Student: What surface does this minibinder cover on its target, a VOC family virulence protein from Sutterellaceae?

The target sequence is: MDKLFSLQSLDHFVLTTAQPNEMEAFYSKLGFEVRKDGARYEILAPAFKINLHIKGHELEPKAVLAEPGTGDFCIEISTDKSLQKIEEELRIQGLNVVSCPVERHGRRGTMTSIYLRDPDKNLVELALYPRSSNKR

The 78-residue starting binder is: SMAEIKRLEKEFKRVDKAALVLRRDMRDNGDTSERSKKKARRLINKAIRLARRLYALTGDRDWDLEVKYLQKIKKDVQ

This is the structural model for those sequences.
């Protein structure tokens, strides 16, 4: 059976918020660029974005349970720093880090993750894959 | 009350930051003195008490997870 199309990448997804300014500040601290256009915010990463919708002003169609705090997603990061140092610095900056580094199974195998709660209590995972290759 | 929860959260953040900064400074300076370890343990114990209080008041399991995290951190200071 022939495929109807080829999947490429995640382009974007939606979070619903009642506190857009607090959400903007959080994701800016994580290194996202945040753009505001009226009642819509775009939280930009290099390869995808998050569309942030204000509760009560959502575009239709929307998720059946489009409520603050329903998000649970993972963002791959790269860094020269250890995740322990990153966790400590994020906590010092006042971000709500809710785990020490833990091993998880990601799309490309074993990765090490830390978890945060954003202001809406969405679960935000930052994941680092091991430096992979013996071909240096 | 919400005011008490907010006050305890603010105090938790202050104490947790102090413990993290002290532990970072100890690692950066190679400080293994018992005086510094004792200070770190006192700050971590205070953070644990605040997190337990916050769990009791809110029912938010994130505070229970924070207690478990802090207990691990305390072991590393020993």
């Amino acid at each position: 059976m022939d495929k109807l199309f080829s999947l490429q990448s995640l382009d974007h997804f939606v979070l619903t918020t009642a506190q857009p300014n607090e959400m903007e500040a959080f994701y800016s601290k994580l290194g996202f660029e945040v753009r505001k256009d009226g009642a819509r915010y775009e939280i930009l990463a290099p390869a995808f974005k998050i569309n942030l919708h204000i509760k009560g002003h959502e575009l239709e169609p929307k998720a059946v349970l489009a409520e603050p705090g329903t998000g649970d997603f993972c963002i791959e990061i790269s860094t020269d720093k250890s995740l322990q140092k990153i966790e400590e610095e994020l906590r010092i900056q006042g971000l709500n880090v809710v785990s020490c580094p833990v091993e998880r199974h990601g799309r490309r195998g074993t990765m090490t993750s830390i978890y945060l709660r954003d202001p809406d209590k969405n679960l935000v995972e930052l994941a680092l894959y091991p430096r992979s290759s013996n071909k240096r | 009350s919400m005011a008490e929860i907010k006050r305890l959260e603010k105090e938790f953040k202050r104490v947790d930051k102090a413990a993290l900064v002290l532990r970072r400074d100890m690692r950066d300076n190679g400080d293994t003195s018992e005086r510094s370890k004792k200070k770190a343990r006192r700050l971590i114990n205070k953070a644990i008490r605040l997190a337990r209080r916050l769990y009791a008041l809110t029912g938010d399991r994130d505070w229970d997870l924070e207690v478990k995290y802090l207990q691990k951190i305390k072991k590393d200071v020993q």

Tutor: Binder helices 1 and 3 cover a target helix rich in charged residues, the following loop and a neighbouring patch of strand. All structures and binding outcomes here are computed, not measured. Each round compares a swap in the binder with the incumbent, the best design so far.

Student: Y69, on helix 3, hydrogen-bonds to target E87 and rests against E87, R91 and C100. What does Y69L do to binding?

Tutor: It impairs predicted binding, so tyrosine stays. The variant has no reliable placement on the target. Leucine may lack the flat face or polarity that suits this partly charged patch.

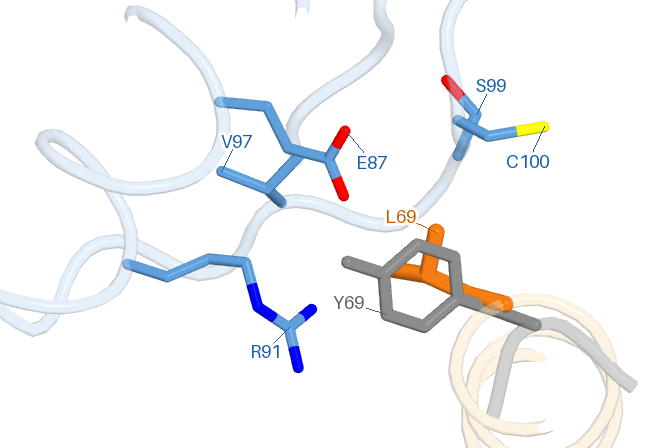
Y69L near target E87, R91 and C100, with the old side chain gray, the new one orange and target residues blue. These views use one predicted model apiece and draw its polar contacts as dashes; the text follows the consensus of the predictions, so the two can differ.

Student: D62, also on helix 3, lies against target R117 and forms a salt bridge with it. How would you characterise D62Y?

Tutor: Unfavourable: modelled binding suffers, and the docking becomes uncertain. Losing the negative charge opposite the arginine is a likely cause.

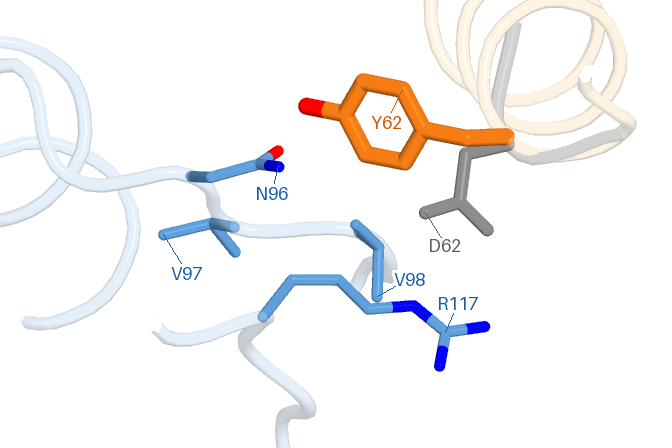
D62Y laid onto the earlier design's pose, near target V98 and R117.

Student: On helix 1, K17 leans on target I92. What happens if we go with K17R?

Tutor: Nothing really; predicted binding is roughly unchanged, and lysine stays. Arginine keeps the contact and hydrogen-bonds to the I92 backbone, while binder D62 meets target V98. Extra contacts need not bring a gain.

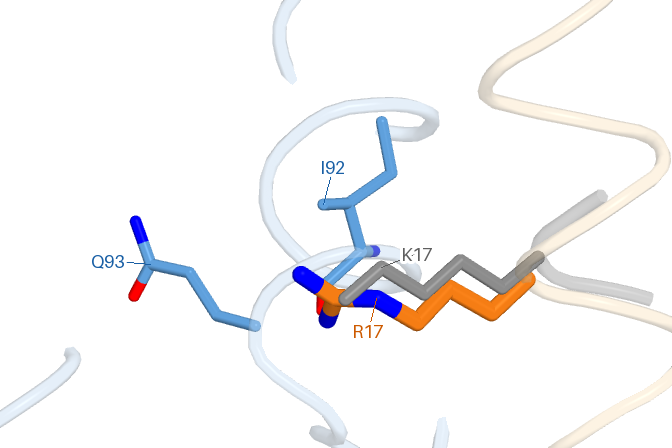
K17R beside target I92 and Q93.

Student: R24, on helix 1, only grazes target E88 and I92. Is R24V bad news?

Tutor: Yes, binding is expected to suffer, and no dependable pose emerges. Such faint contacts hardly explain it, though a positive charge may help near the target's acidic helix.

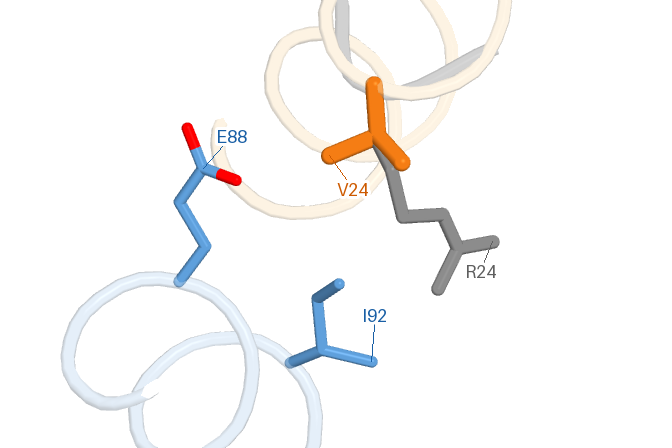
R24V overlaid on the earlier design's pose, with target E88 and I92.

Student: L20, on helix 1, sits against target R91. Does L20Q leave binding unchanged?

Tutor: No, predicted binding goes up, making this the incumbent. Glutamine touches both R91 and I92. Binder R23 gains a salt bridge to target E88 and binder R24 settles against I92, although Y69 loses its hydrogen bond to target E87. A neutral, polar side chain probably suits these charged surroundings better.

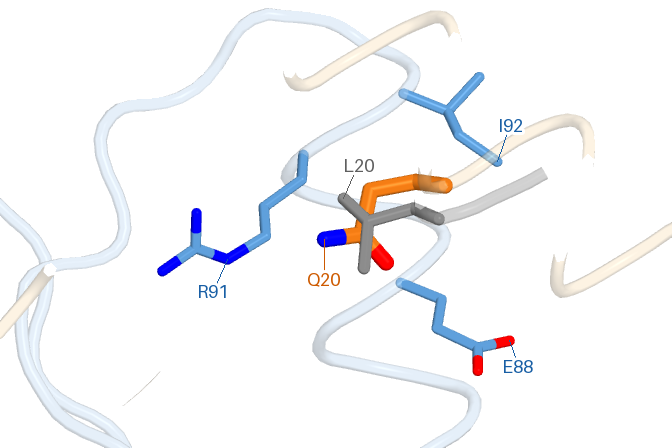
L20Q among target E88, R91 and I92.

Student: D62 now touches target V98 as well as pairing with R117. Before I order D62S, does it hurt binding?

Tutor: Yes, predicted binding suffers badly, with no trustworthy pose. Both small serine and bulky tyrosine lose here, which points to the missing charge more than to size.

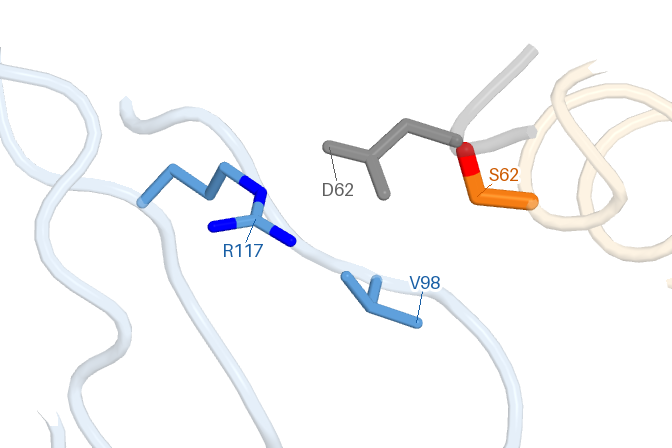
D62S beside target V98 and R117.

Student: K17 still rests on target I92. Explain what K17R does now that the binder carries Q20.

Tutor: It leaves computed binding about the same, so it is not kept. Arginine again touches I92 and bonds to its backbone. Binder R23 gains packing against target E88, while Y69 leaves target C100. Either long, positive side chain seems adequate.

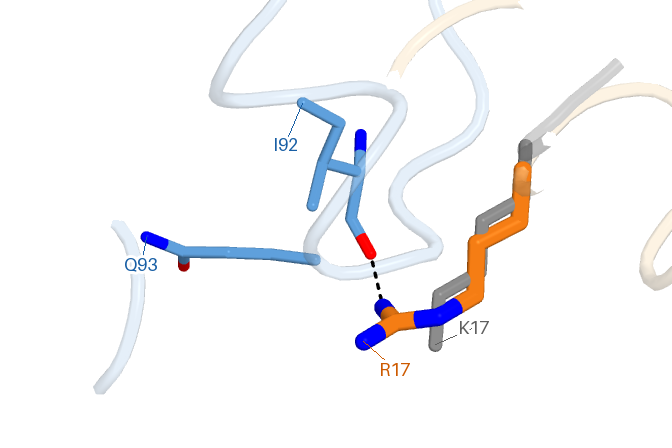
K17R in the Q20 binder, with target I92 and Q93.

Student: R24 now has a salt bridge to target E89 and lies against I92. Characterise the effect of R24Y.

Tutor: Very unfavourable: predicted binding falls sharply, and the binder's placement is in doubt. Like valine, tyrosine can offer a nonpolar surface but no positive charge, which this acidic stretch appears to want.

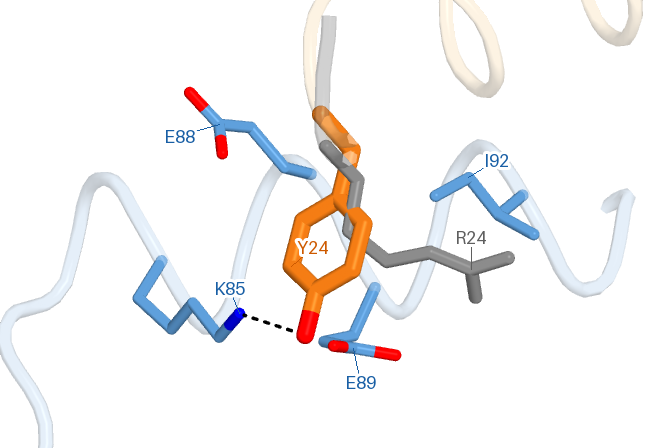
R24Y near target K85, E88, E89 and I92.

Student: Q20 touches target R91 and I92. What happens with Q20E?

Tutor: Modelled binding gets much weaker, with no convincing arrangement of the complex. The shape hardly changes, so charge is the likely culprit: repulsion from target E87 and E88 could outweigh any attraction to R91.

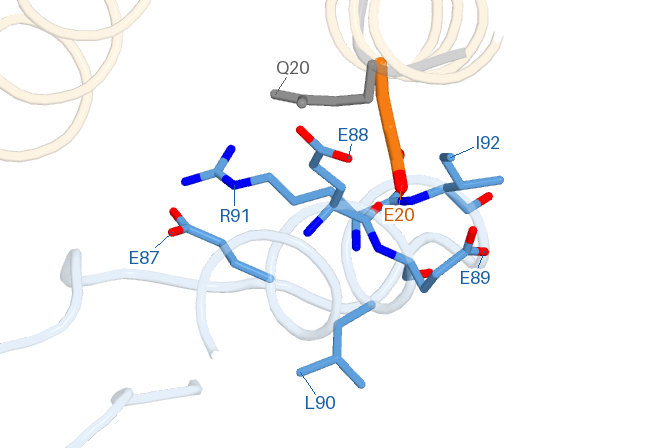
Q20E superimposed on the earlier design's pose, near target E87, E88, R91 and I92.

Student: L65, on helix 3, just brushes target V98. Frankly, is L65E bad news?

Tutor: Yes, predicted binding suffers. Glutamate brushes V98 just as lightly, so the contacts don't explain the loss. Perhaps a charge sits poorly beside that nonpolar side chain.

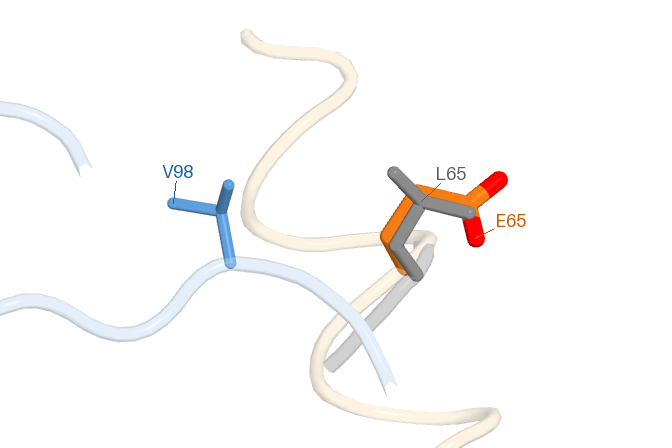
L65E next to target V98.

Student: Back to Q20, against target R91 and I92. Does Q20Y leave binding unchanged?

Tutor: No, computed binding drops steeply, and the new contacts cannot be assigned reliably. The ring may be too bulky for a space that accepts glutamine or leucine.

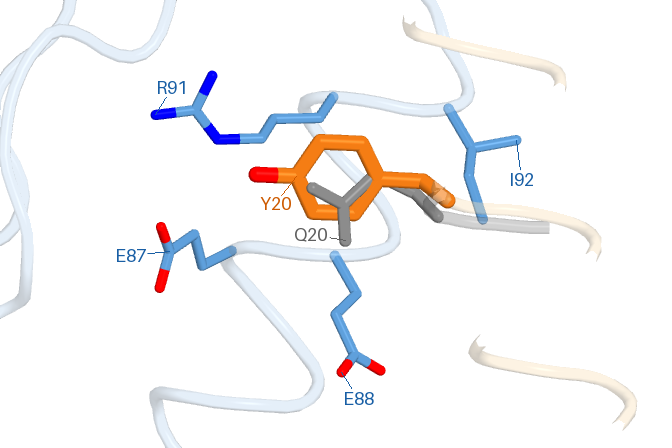
Q20Y among target E87, E88, R91 and I92.

Student: D16, on helix 1, forms a salt bridge with target R91. Before D16L goes on my order sheet, does it hurt?

Tutor: No, it is predicted to be essentially neutral, and aspartate stays. Leucine lies against R91, while binder Y69 loses touch with target C100. Packing along the arginine may compensate for the lost charge pair.

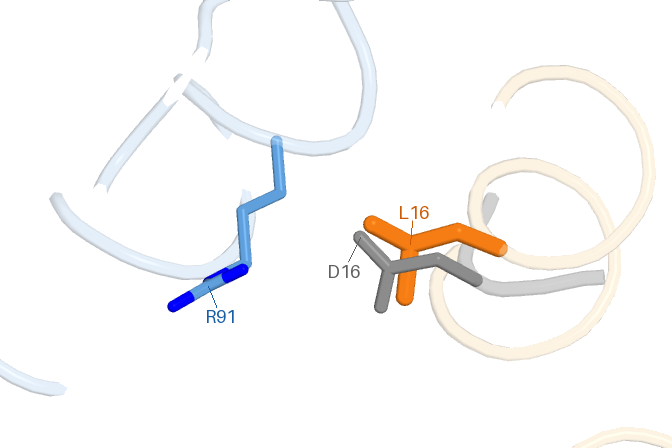
D16L beside target R91.

Student: Y69 rests against target E87, R91 and C100 in the incumbent. What does Y69H do?

Tutor: It leaves modelled binding about level, so the incumbent stands. Histidine hydrogen-bonds to E87 and touches target E87, S99 and C100. Given leucine's loss earlier, this site seems to prefer a ring with a polar group.

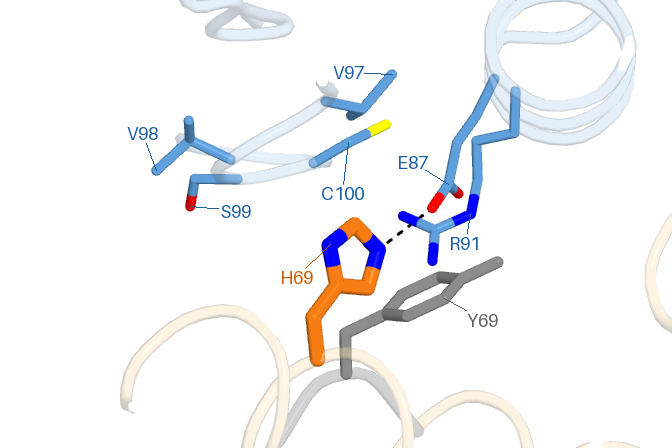
Y69H near target E87, R91, S99 and C100.

Student: R23, on helix 1, makes a salt bridge to target E88. How would you describe the effect of R23N?

Tutor: Strongly unfavourable: expected binding is far weaker, and the pose is unresolved. Short, neutral asparagine presumably cannot replace arginine's reach or its attraction to E88.

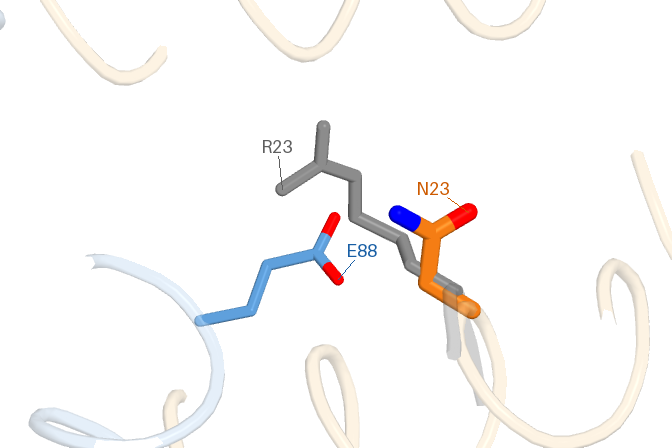
R23N laid onto the earlier design's pose, with target E88.

Student: D16 still pairs with target R91. What happens if we choose D16Y?

Tutor: Predicted binding gets weaker, without a clear docking position. Since leucine is tolerated, losing the salt bridge is unlikely to be the whole story. The larger, rigid ring may fit poorly against R91.

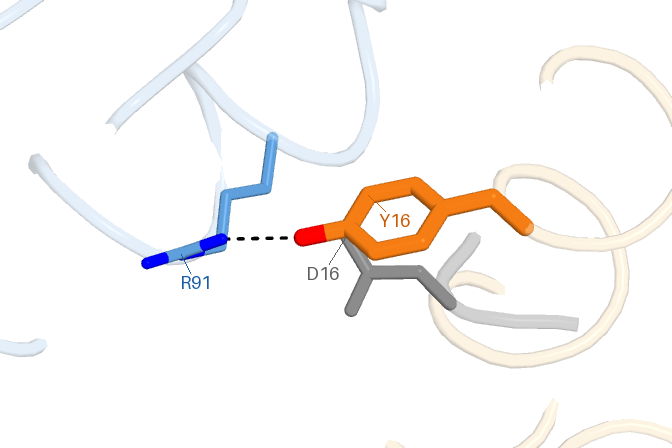
D16Y next to target R91.

Student: E66, on helix 3, also has a salt bridge to target R91. Is E66Q bad news for binding?

Tutor: No, very good news: predicted binding rises greatly, and L20Q/E66Q becomes the incumbent. Glutamine hydrogen-bonds to R91 and to the backbone of target V97. Its amide can donate a hydrogen bond as well as accept one, unlike charged glutamate, which probably helps it link the target's helix and loop.

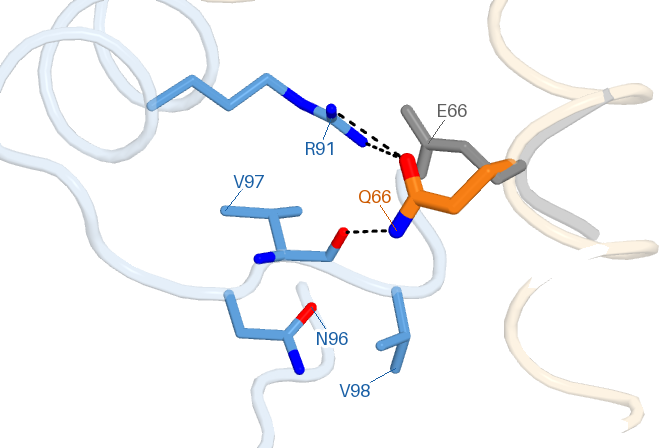
E66Q among target R91, N96, V97 and V98.

Student: K13, on helix 1, scarcely reaches target G94. Does K13F leave binding unchanged?

Tutor: No, computed binding goes up, and the swap joins the incumbent. Phenylalanine lies against target N96, and binder Q66 gains a hydrogen bond to that same residue. The ring may give the loop a broader surface to settle on.

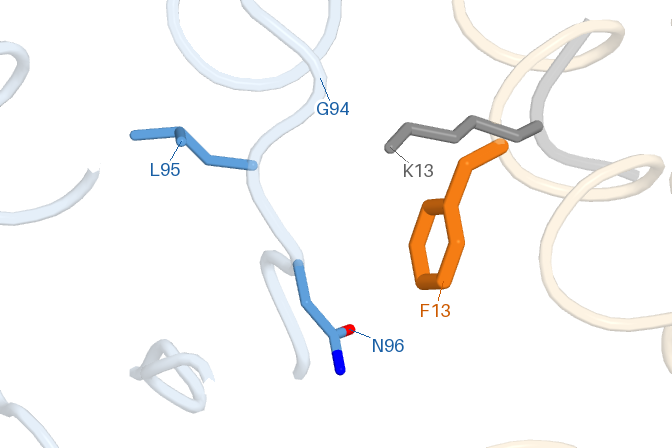
K13F beside target G94, L95 and N96.

Student: With F13 and Q66 in place, Q20 still contacts target R91 and I92. Before I order Q20L, does it hurt?

Tutor: Yes, predicted binding suffers, so glutamine stays. Leucine touches the same residues, but binder R23 loses its salt bridge to target E88. That bridge appears with L20Q and disappears on reversal, suggesting that glutamine helps position its neighbour.

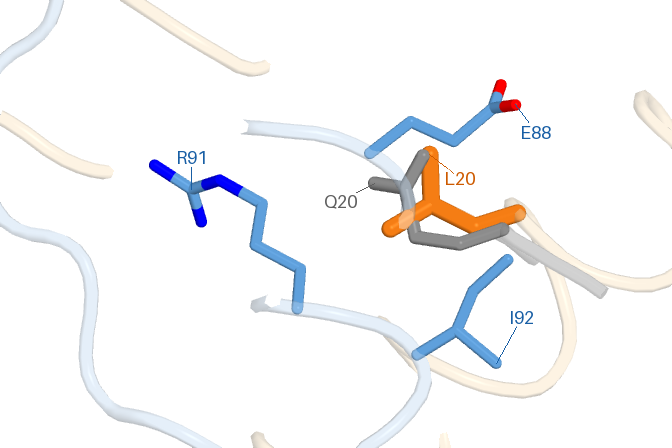
Q20L among target E88, R91 and I92.

Student: Which design comes out best overall?

Tutor: K13F/L20Q/E66Q, which has a confidently modelled interface and is predicted to bind far better than the start.

Its sequence is: SMAEIKRLEKEFFRVDKAAQVLRRDMRDNGDTSERSKKKARRLINKAIRLARRLYALTGDRDWDLQVKYLQKIKKDVQ

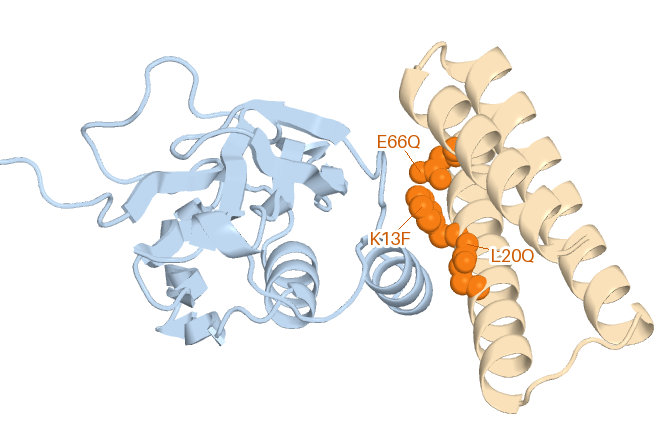
The whole final complex, with the target pale blue, the binder pale orange and the K13F/L20Q/E66Q side chains as orange spheres.

Student: So what does this target want from a binder?

Tutor: The predictions favour arginines at binder positions 23 and 24, facing target E88 and E89, and aspartate at 62, facing target R117. Around target R91, they favour neutral amides: glutamine at 20 and especially at 66, where it also reaches the loop backbone. Phenylalanine at 13 adds packing against target N96.

There is some freedom elsewhere in the binder: aspartate or leucine at 16, lysine or arginine at 17, and tyrosine or histidine at 69. Binder V21 and R27 meet target I92 and E88 respectively, but no swap tests them.

The predictions argue against removing the charges at 23, 24 or 62, and against glutamate at 20, 65 or 66, tyrosine at 16 or 20, and leucine at 20 or 69.